Interviewer: Which surface of the target, Protein Syd from Psychrosphaera, does this nanobody cover?

Designer: It covers one face of a helix, with neighbouring strands and loops. All the structures and binding effects discussed here are computed, not measured.

Interviewer: The target sequence is: MSKNTDLTQAWTQFIQQWLTEADQVGFPEIEPDENWPSPCEFSEHGKTYWRPVLVDEHTDVALGFANVEEALGITLNQQFIEFFTLYFADGINAVHDKGPLQFLQAWSQSDFERLQQNVIGHLLMKHKLKQSPTLFFAVTDEDDLNLVIDNSTGEVCLEYVGKPPHEVVAPDLASFIRKAKPVVKG

The starting nanobody is: ELQLVESGGGLVQAGGSLTVSCAASGFPISDFEMGWSRQAPGKERELVAGINMYGFTYYADTVKGRFTISRDNAKNTLYLQMNSLKPEDTAMYYCARGKRMQYVRGKYKYWGQGTQVTVSG

Folding the sequences together gives this model.
């Protein structure tokens, strides 16, 4: 059984709400790419759809960020780690008081390696710019405005690419997720 | 205005090499994930290589060790060097751009018109 933490409770509830809505309005359709398969895919009537699936039911190895932490000499926020290691999914659209957003998720085990590389790249850039570490977890409707976790405080903030965060929007990721509503279509 | 223009395709014998190029305009390629996809006759389009804004590259298993993606930021041009070409590499090759901020899955929103690579023999 997975850890029962504040984050995993919040994210599981959000994903269950997403699944309930998808059951009513239909699951999103995708064009599969045989080079980039995912356990999220399923076929019905000659078309391919997707839904979030639990990592633990679809991989032999535990996913984590120990390699990232070792490479950079840093400890990553625990809610960030839990958020990216509980489910595989495509990007998940949502609305929040601050506007529309898309939660990022790894599509597959191989895509998780790409996520690790991107976290390293982001943190190296923050260090080069003499900025404190932040951890991206969602994109907004503005091309260069993201939602991040301040790695030292755990606060959820808005951040423009290349700049330090400029606005606190929630005390932690679990709190942020609880105020978001999924948008299955989209 | 955003444009992606591929060039450098052609006919090459099996075992040969070819470089295709993608000239980008309207945005700096250094700020985005860029990729190469291909589509062979009767097949779905498949992503074969990508490079993100941080310079990390990735490849489909079918081309690893033979293909190299690179970019020249000063010329705003993306490249795909293809070595040890096989008849199975015959396809239309498309340059693609993703979002500014790299995230976990390479979804591409903008595509060029493609350049044909044909591997004979």
């Amino acid at each position: 059984m997975s850890k029962n933490t504040d984050l995993t409770q919040a994210w599981t509830q959000f994903i269950q709400q997403w699944l309930t809505e998808a059951d009513q309005v239909g699951f999103p359709e995708i064009e599969p790419d045989e080079n980039w398969p995912s356990p999220c895919e399923f076929s019905e009537h000659g078309k391919t759809y997707w839904r979030p699936v639990l990592v633990d039911e679809h991989t032999d190895v535990a996913l984590g960020f120990a390699n990232v932490e070792e490479a950079l000499g840093i400890t990553l926020n625990q809610q960030f780690i839990e958020f990216f290691t509980l489910y595989f999914a495509d990007g998940i659209n949502a609305v929040h008081d601050k506007g529309p957003l898309q939660f990022l998720q790894a599509w597959s085990q191989s895509d998780f390696e790409r996520l690790q590389q991107n976290v390293i790249g982001h943190l190296l850039m923050k260090h080069k710019l003499k900025q404190s570490p932040t951890l991206f977890f969602a994109v907004t409707d503005e091309d260069d405005l993201n939602l991040v976790i301040d790695n030292s405080t755990g606060e959820v903030c808005l951040e423009y690419v290349g700049k330090p965060p400029h606005e606190v929007v929630a005390p932690d990721l679990a709190s942020f997720i609880r105020k978001a509503k999924p948008v299955v279509k989209g | 205005e955003l444009q992606l223009v591929e060039s450098g395709g052609g006919l090459v014998q099996a075992g040969g090499s070819l470089t295709v190029s993608c000239a980008a305009s309207g945005f700096p390629i250094s700020d985005f994930e860029m990729g190469w996809s291909r589509q062979a006759p009767g097949k779905e389009r498949e992503l074969v290589a990508g490079i993100n804004m941080y310079g990390f590259t990735y490849y489909a298993d079918t081309v690893k060790g033979r293909f190299t993606i690179s970019r020249d930021n000063a010329k705003n041009t993306l490249y795909l060097q293809m070595n040890s070409l096989k008849p199975e590499d015959t396809a239309m090759y498309y340059c693609a751009r993703g979002k500014r901020m790299q995230y976990v899955r390479g979804k591409y929103k903008y595509w060029g018109q493609g350049t044909q690579v044909t591997v004979s023999g």

Numbering runs sequentially along each chain, with no antibody scheme, and every mutation is in the binder. What does p.Gln102His in CDR3 do?

Designer: It is predicted to impair binding severely. The binder's Gln102 rests against Asn118 on the target helix, and with histidine no reliable pose emerges. A rigid ring may fit poorly there.

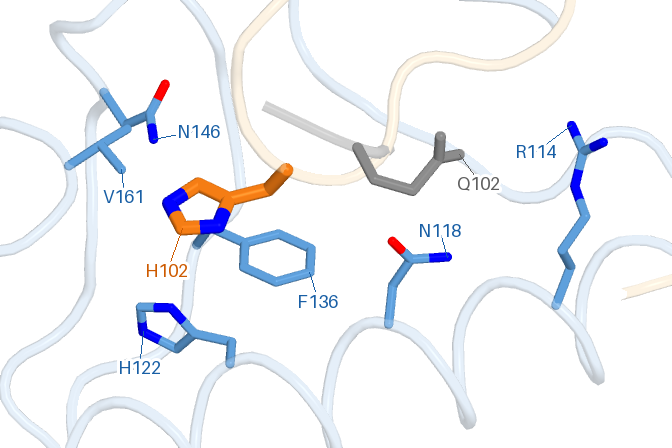
The p.Gln102His site, with the old side chain gray, the new one orange, and target residues including Arg114, Asn118 and His122 blue. Each close-up shows one of several predicted models, with close polar atoms joined by dashes; the text counts only contacts that most of the models share.

Interviewer: What about p.Tyr58Glu in CDR2, with p.Met101Asn and p.Lys107Tyr in CDR3?

Designer: Together they are predicted to impair binding. Binder position 58 loses target Trp36, while Asn101 gives up methionine's packing against target His122, Phe136, Asn146 and Val161. Tyr107 hydrogen-bonds to target Asp90 where lysine made a salt bridge. Any of these losses could matter.

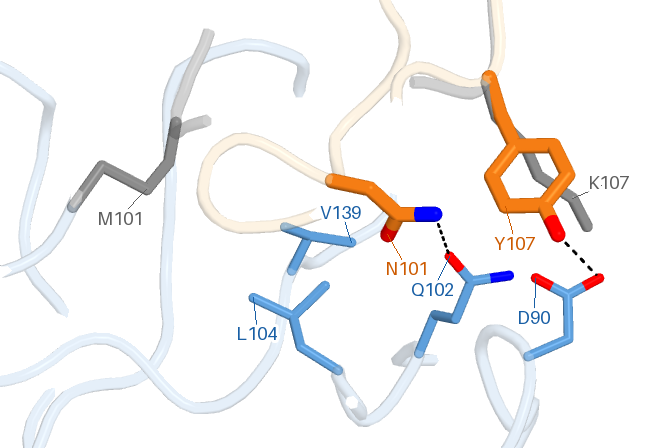
Mutations p.Met101Asn and p.Lys107Tyr near target Asp90 and Leu104, with the old binder overlaid on the new pose.

Interviewer: And p.Tyr54Ile in CDR2 with p.Arg105Phe in CDR3?

Designer: Predicted binding is greatly impaired, with no dependable pose. The binder's Tyr54 lay against target Asn118, Gly121 and His122, and its Arg105 paired with target Asp90. Isoleucine lacks the flat ring, and phenylalanine the charge.

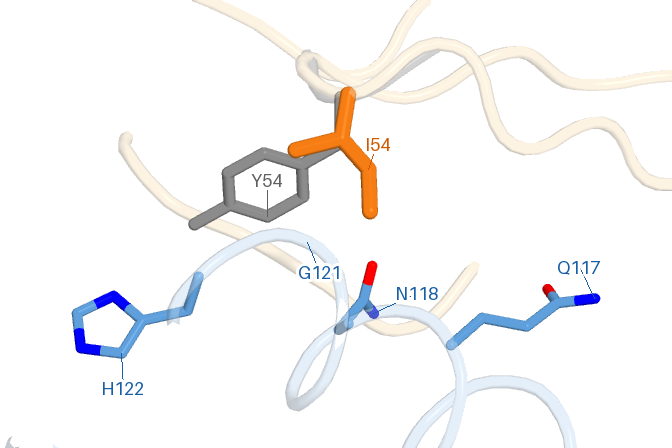
Mutation p.Tyr54Ile, overlaid on the earlier pose, beside target Asn118, Gly121 and His122.

Interviewer: How do p.Met101Gly, p.Gln102Glu and p.Val104Pro fare?

Designer: This design is predicted to impair binding. All three original side chains touched the target, the valine at Gln105, Ala106 and Leu115. Glycine and proline might reshape CDR3, but the new pose is too uncertain to tell.

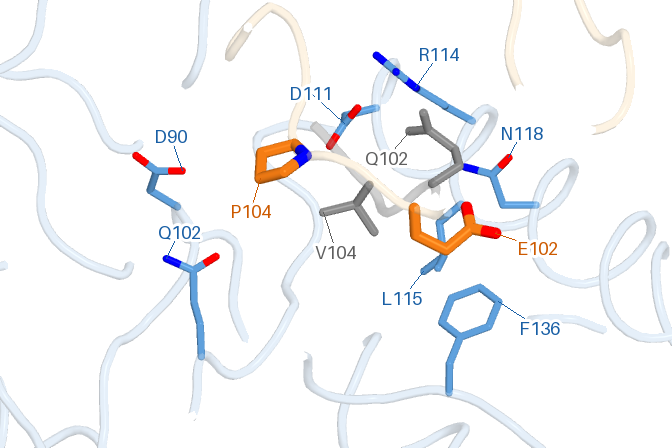
Mutations p.Val104Pro and p.Gln102Glu, overlaid on the earlier pose, near target Leu115 and Asn118.

Interviewer: What happens with p.Glu33Met in CDR1 and p.Arg105Glu?

Designer: They are predicted to impair binding sharply, and the pose is unresolved. The original residues formed salt bridges with target Arg114 and Asp90, respectively. Methionine is neutral, and glutamate could repel that aspartate.

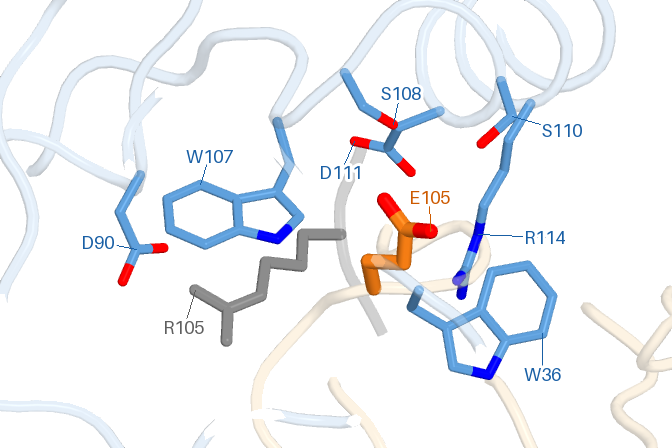
Mutation p.Arg105Glu, overlaid on the earlier pose, near target Asp90, Trp107 and Asp111.

Interviewer: And p.Tyr54Ser alone?

Designer: It is predicted to impair binding, leaving no trustworthy pose. Serine is probably too small to cover the target helix as tyrosine does.

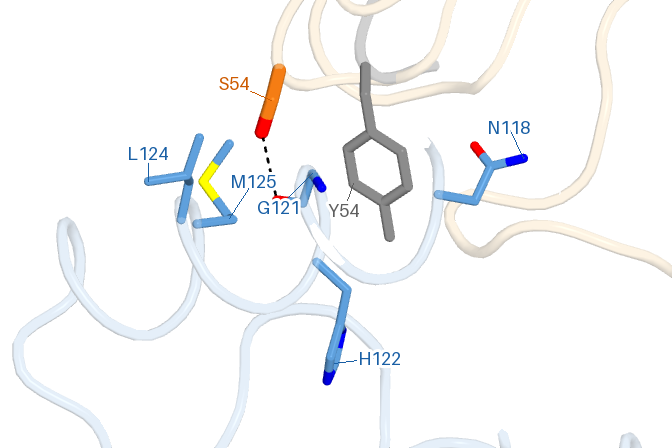
Mutation p.Tyr54Ser beside target Asn118, Gly121 and His122.

Interviewer: What of p.Glu33Val, p.Tyr54Phe and p.Tyr108Phe?

Designer: A large impairment is predicted, again without a settled pose. Binder position 54 keeps its ring but loses its hydroxyl, and valine cannot pair with target Arg114. Tyr108 in CDR3 had no consistent contact. The effects cannot be separated.

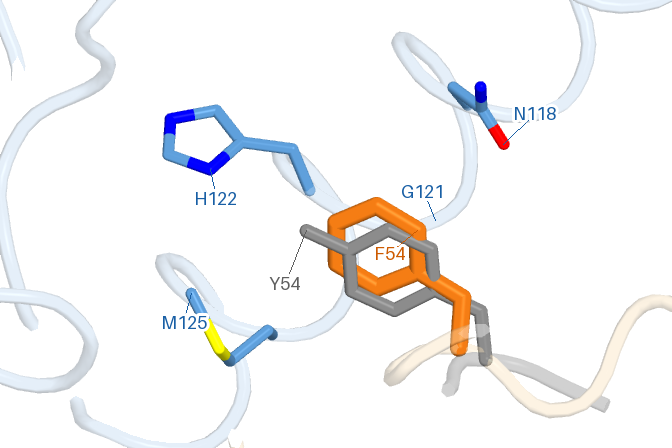
Mutation p.Tyr54Phe beside target Asn118, His122 and Met125.

Interviewer: The starting design is still the running best. What does p.Gly106Arg in CDR3 do?

Designer: It is predicted to improve binding and is carried forward. Glycine only grazed target Arg114. Arginine lies against target Trp36 and Arg114, hydrogen-bonds to Ser110 and forms a salt bridge with Asp111. These gains apparently outweigh bringing two positive charges together.

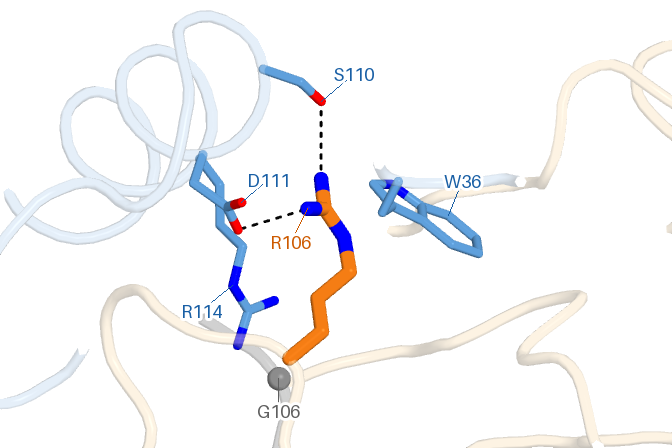
Mutation p.Gly106Arg among target Trp36, Ser110, Asp111 and Arg114.

Interviewer: How about p.Arg100Gln, p.Met101Gly and p.Gln102Ser?

Designer: Against the new running best, they are predicted to impair binding. The binder's Gln100 hydrogen-bonds to the backbone of target Asp143, and Ser102 keeps a backbone bond to target Arg114. Glycine, however, gives up most of methionine's packing around target Val139, Asn146 and Val161, a plausible cost.

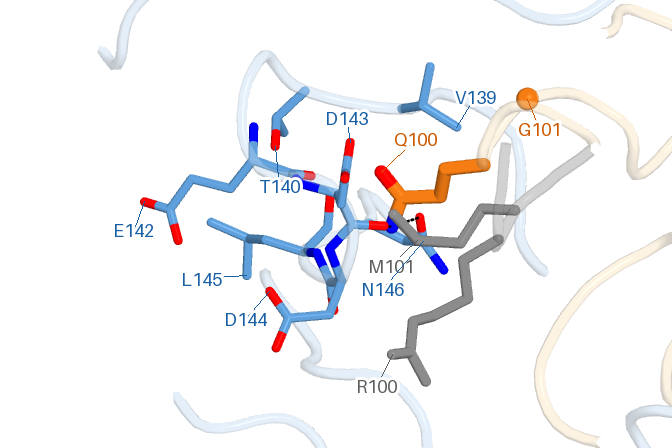
Mutations p.Arg100Gln and p.Met101Gly near target Val139, Asp143 and Asn146.

Interviewer: And p.Arg100Ser with p.Met101Val?

Designer: This pair is predicted to improve binding and joins the running best. Serine trades packing on target Asp144 and Val161 for hydrogen bonds to the Asp143 backbone, while valine makes hydrophobic contact with target Phe136. The pose shifts, bringing CDR1 against target Asp143, Asp144 and Val161 and breaking the salt bridge of binder Glu33, so the benefit may be distributed.

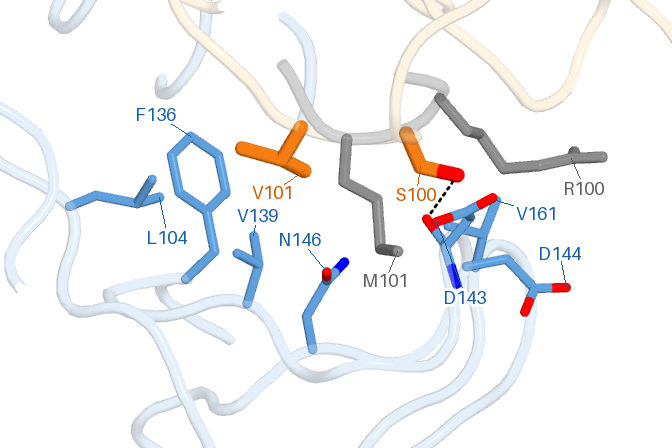
Mutations p.Met101Val and p.Arg100Ser near target Phe136 and Asp143.

Interviewer: What does p.Tyr54Gly do?

Designer: It is predicted to impair binding greatly. Tyrosine covered target Asn118, Gly121, His122 and Met125 and hydrogen-bonded to that histidine. Glycine merely brushes the helix, and the pose moves. As with serine, the missing ring is the likely cause.

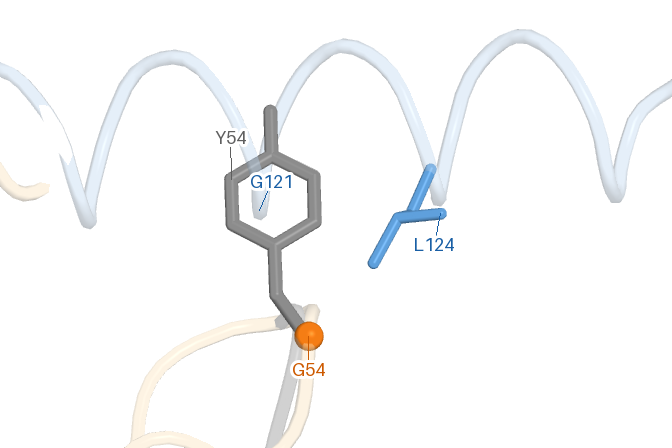
Mutation p.Tyr54Gly near target Gly121 and Leu124, with the old binder overlaid on the new pose.

Interviewer: And p.Tyr58Gly, p.Tyr59Gly and p.Tyr110Pro?

Designer: Predicted binding is severely impaired. In CDR3, proline loses tyrosine's hydrogen bond to target Asp143, and neighbouring Lys109 loses its salt bridge there. Neither replaced CDR2 tyrosine steadily touches the target in the running best, though glycines might loosen the fold.

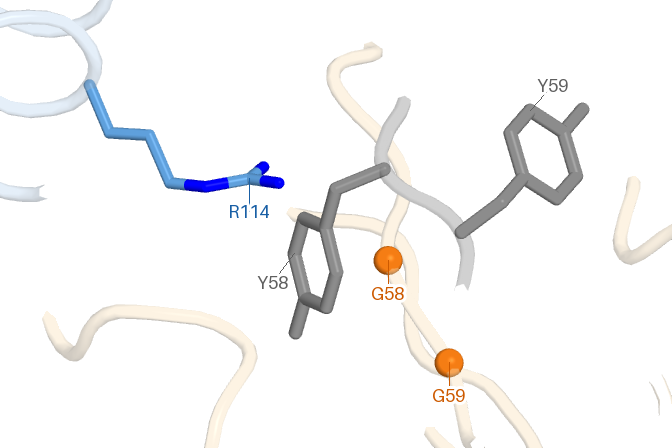
Mutations p.Tyr58Gly and p.Tyr59Gly with target Arg114.

Interviewer: What about p.Phe56Arg in CDR2 with p.Arg106His?

Designer: They are predicted to impair binding heavily. Phenylalanine rested on target Gln117, whereas the new arginine reaches target Trp36, Trp107 and Asp90 in a shifted pose. The binder's Asn52 loses its bond to target Asn118, so the new salt bridge may come at the helix's expense. Binder position 106 has no lasting contact before or after.

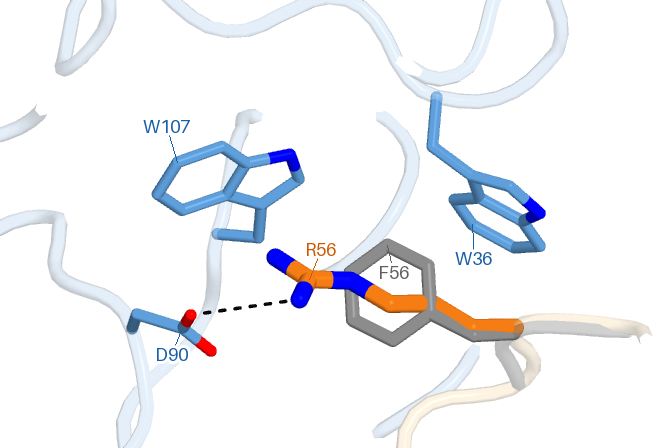
Mutation p.Phe56Arg near target Trp36, Asp90 and Trp107, with the old binder overlaid on the new pose.

Interviewer: How do p.Ser100Tyr, p.Arg106Lys and p.Lys109Ile fare?

Designer: This design is predicted to impair binding strongly. Tyrosine reaches target His122 and Val161, and the new lysine skims target Ile30. But target Asp143 loses both serine's hydrogen bonds and the salt bridge from binder Lys109, which may explain the result.

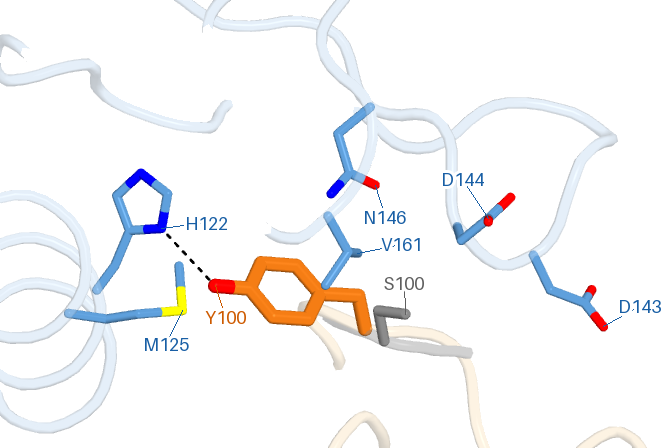
Mutation p.Ser100Tyr near target His122, Asp143 and Val161.

Interviewer: And p.Asn52Ser in CDR2, with p.Val104Ser and p.Arg105Pro?

Designer: They are predicted to improve binding, and all are kept. The binder's Ser52 preserves the bond to target Asn118, and position 104 remains lightly engaged. Proline gives up the salt bridge to target Asp90 but sits against Trp36 and Arg114, while binder Arg106 gains target Trp107. Proline may steady the loop, though its effect is not isolated.

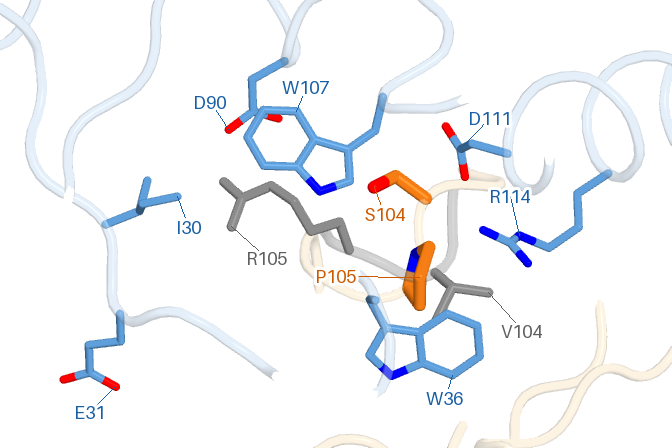
Mutations p.Arg105Pro and p.Val104Ser near target Trp36, Asp111 and Arg114.

Interviewer: What of p.Pro28Thr in CDR1, with p.Gln102Gly and p.Lys107Gln?

Designer: This design is predicted to improve binding greatly and becomes the running best. The binder's Gln102 had no stable contact by now. Glycine bonds through its backbone to target Asn118, which binder Val101 and Tyr103 also engage, so its flexibility may let the loop settle closer. Gln107 gives up lysine's salt bridge to target Asp90, and position 28 stays out of contact.

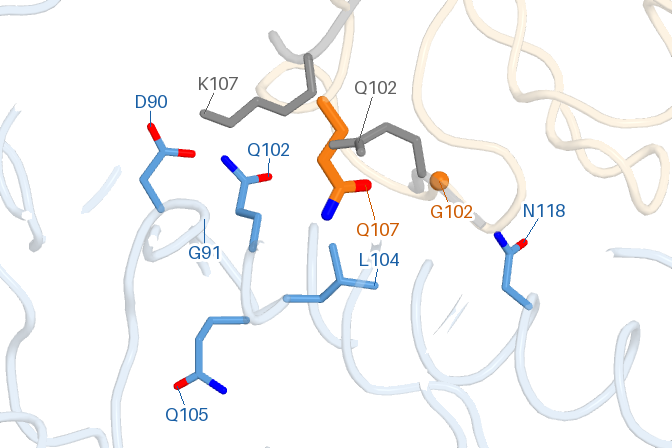
Mutations p.Lys107Gln and p.Gln102Gly near target Asp90, Gln105 and Asn118.

Interviewer: How about p.Lys99Ile, p.Ser100Arg and p.Tyr103Trp in CDR3?

Designer: Predicted binding is essentially unchanged, so the running best stands. Isoleucine touches target Leu104 instead of Val139, and arginine exchanges a hydrogen bond to target Asn146 for packing around Asp143. Tryptophan keeps most of tyrosine's contacts, including target Leu104, Leu115 and Phe136, suggesting that either aromatic fits.

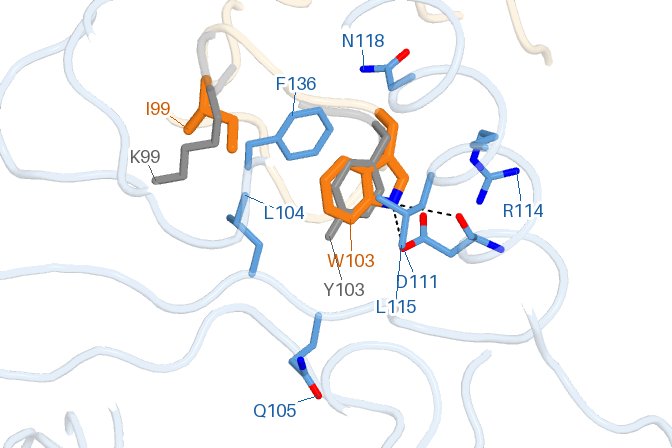
Mutations p.Tyr103Trp and p.Lys99Ile near target Leu104, Leu115 and Phe136.

Interviewer: And p.Met53Ile in CDR2, with p.Val101Trp and p.Tyr103Asn?

Designer: They are predicted to impair binding severely. Asparagine retains only a backbone bond to target Arg114, and isoleucine loses target Val161. Tryptophan takes over the hydrophobic patch that tyrosine covered, apparently without compensating, and the backbone bonds to target Asn118 disappear.

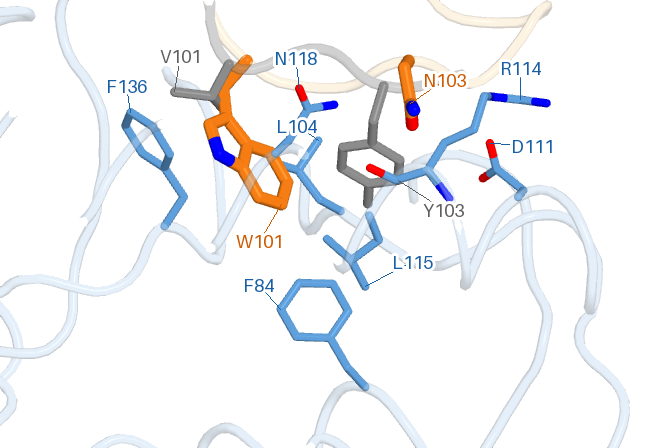
Mutations p.Tyr103Asn and p.Val101Trp near target Leu104, Asn118 and Phe136.

Interviewer: Which design is best overall?

Designer: The one carrying p.Pro28Thr, p.Asn52Ser, p.Arg100Ser, p.Met101Val, p.Gln102Gly, p.Val104Ser, p.Arg105Pro, p.Gly106Arg and p.Lys107Gln. It is predicted to bind far better than the start, with a confidently modelled interface.

Its sequence is: ELQLVESGGGLVQAGGSLTVSCAASGFTISDFEMGWSRQAPGKERELVAGISMYGFTYYADTVKGRFTISRDNAKNTLYLQMNSLKPEDTAMYYCARGKSVGYSPRQYKYWGQGTQVTVSG

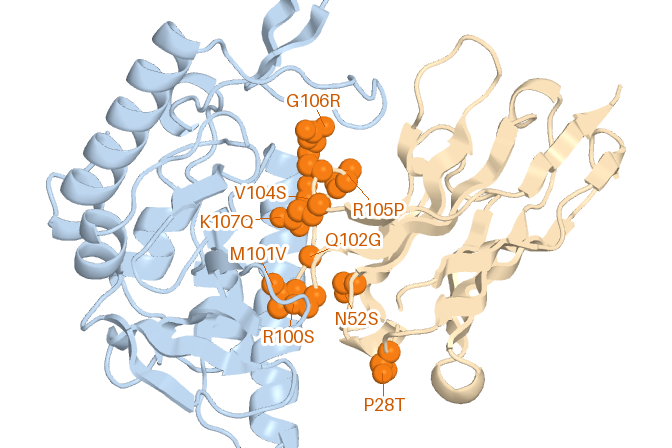
The whole final complex, with the target pale blue, the binder pale orange and side chains that differ from the start as orange spheres.

Interviewer: What does this target want from a binder?

Designer: The predictions favor aromatics at binder position 54, against the target helix, and at 103, over target Leu104, Leu115 and Phe136. The case for Tyr54 is firmer, because single mutations support it. Binder Ser52 and Phe56 also hold the helix, while framework Leu47 meets target Trp36.

In CDR3 they favor compact Ser100, Val101 and Gly102, which hydrogen-bond to target Asn146 or Asn118, along with Pro105 against target Trp36, although all of these arrived in combinations. Arginine is favored at 106, where it ends up paired with target Asp90.

They disfavor shrinking binder position 54 and putting histidine at 102. Combinations that remove the rings at 56, 58 or 103, or strip several polar contacts from target Asp143, are also predicted to impair binding.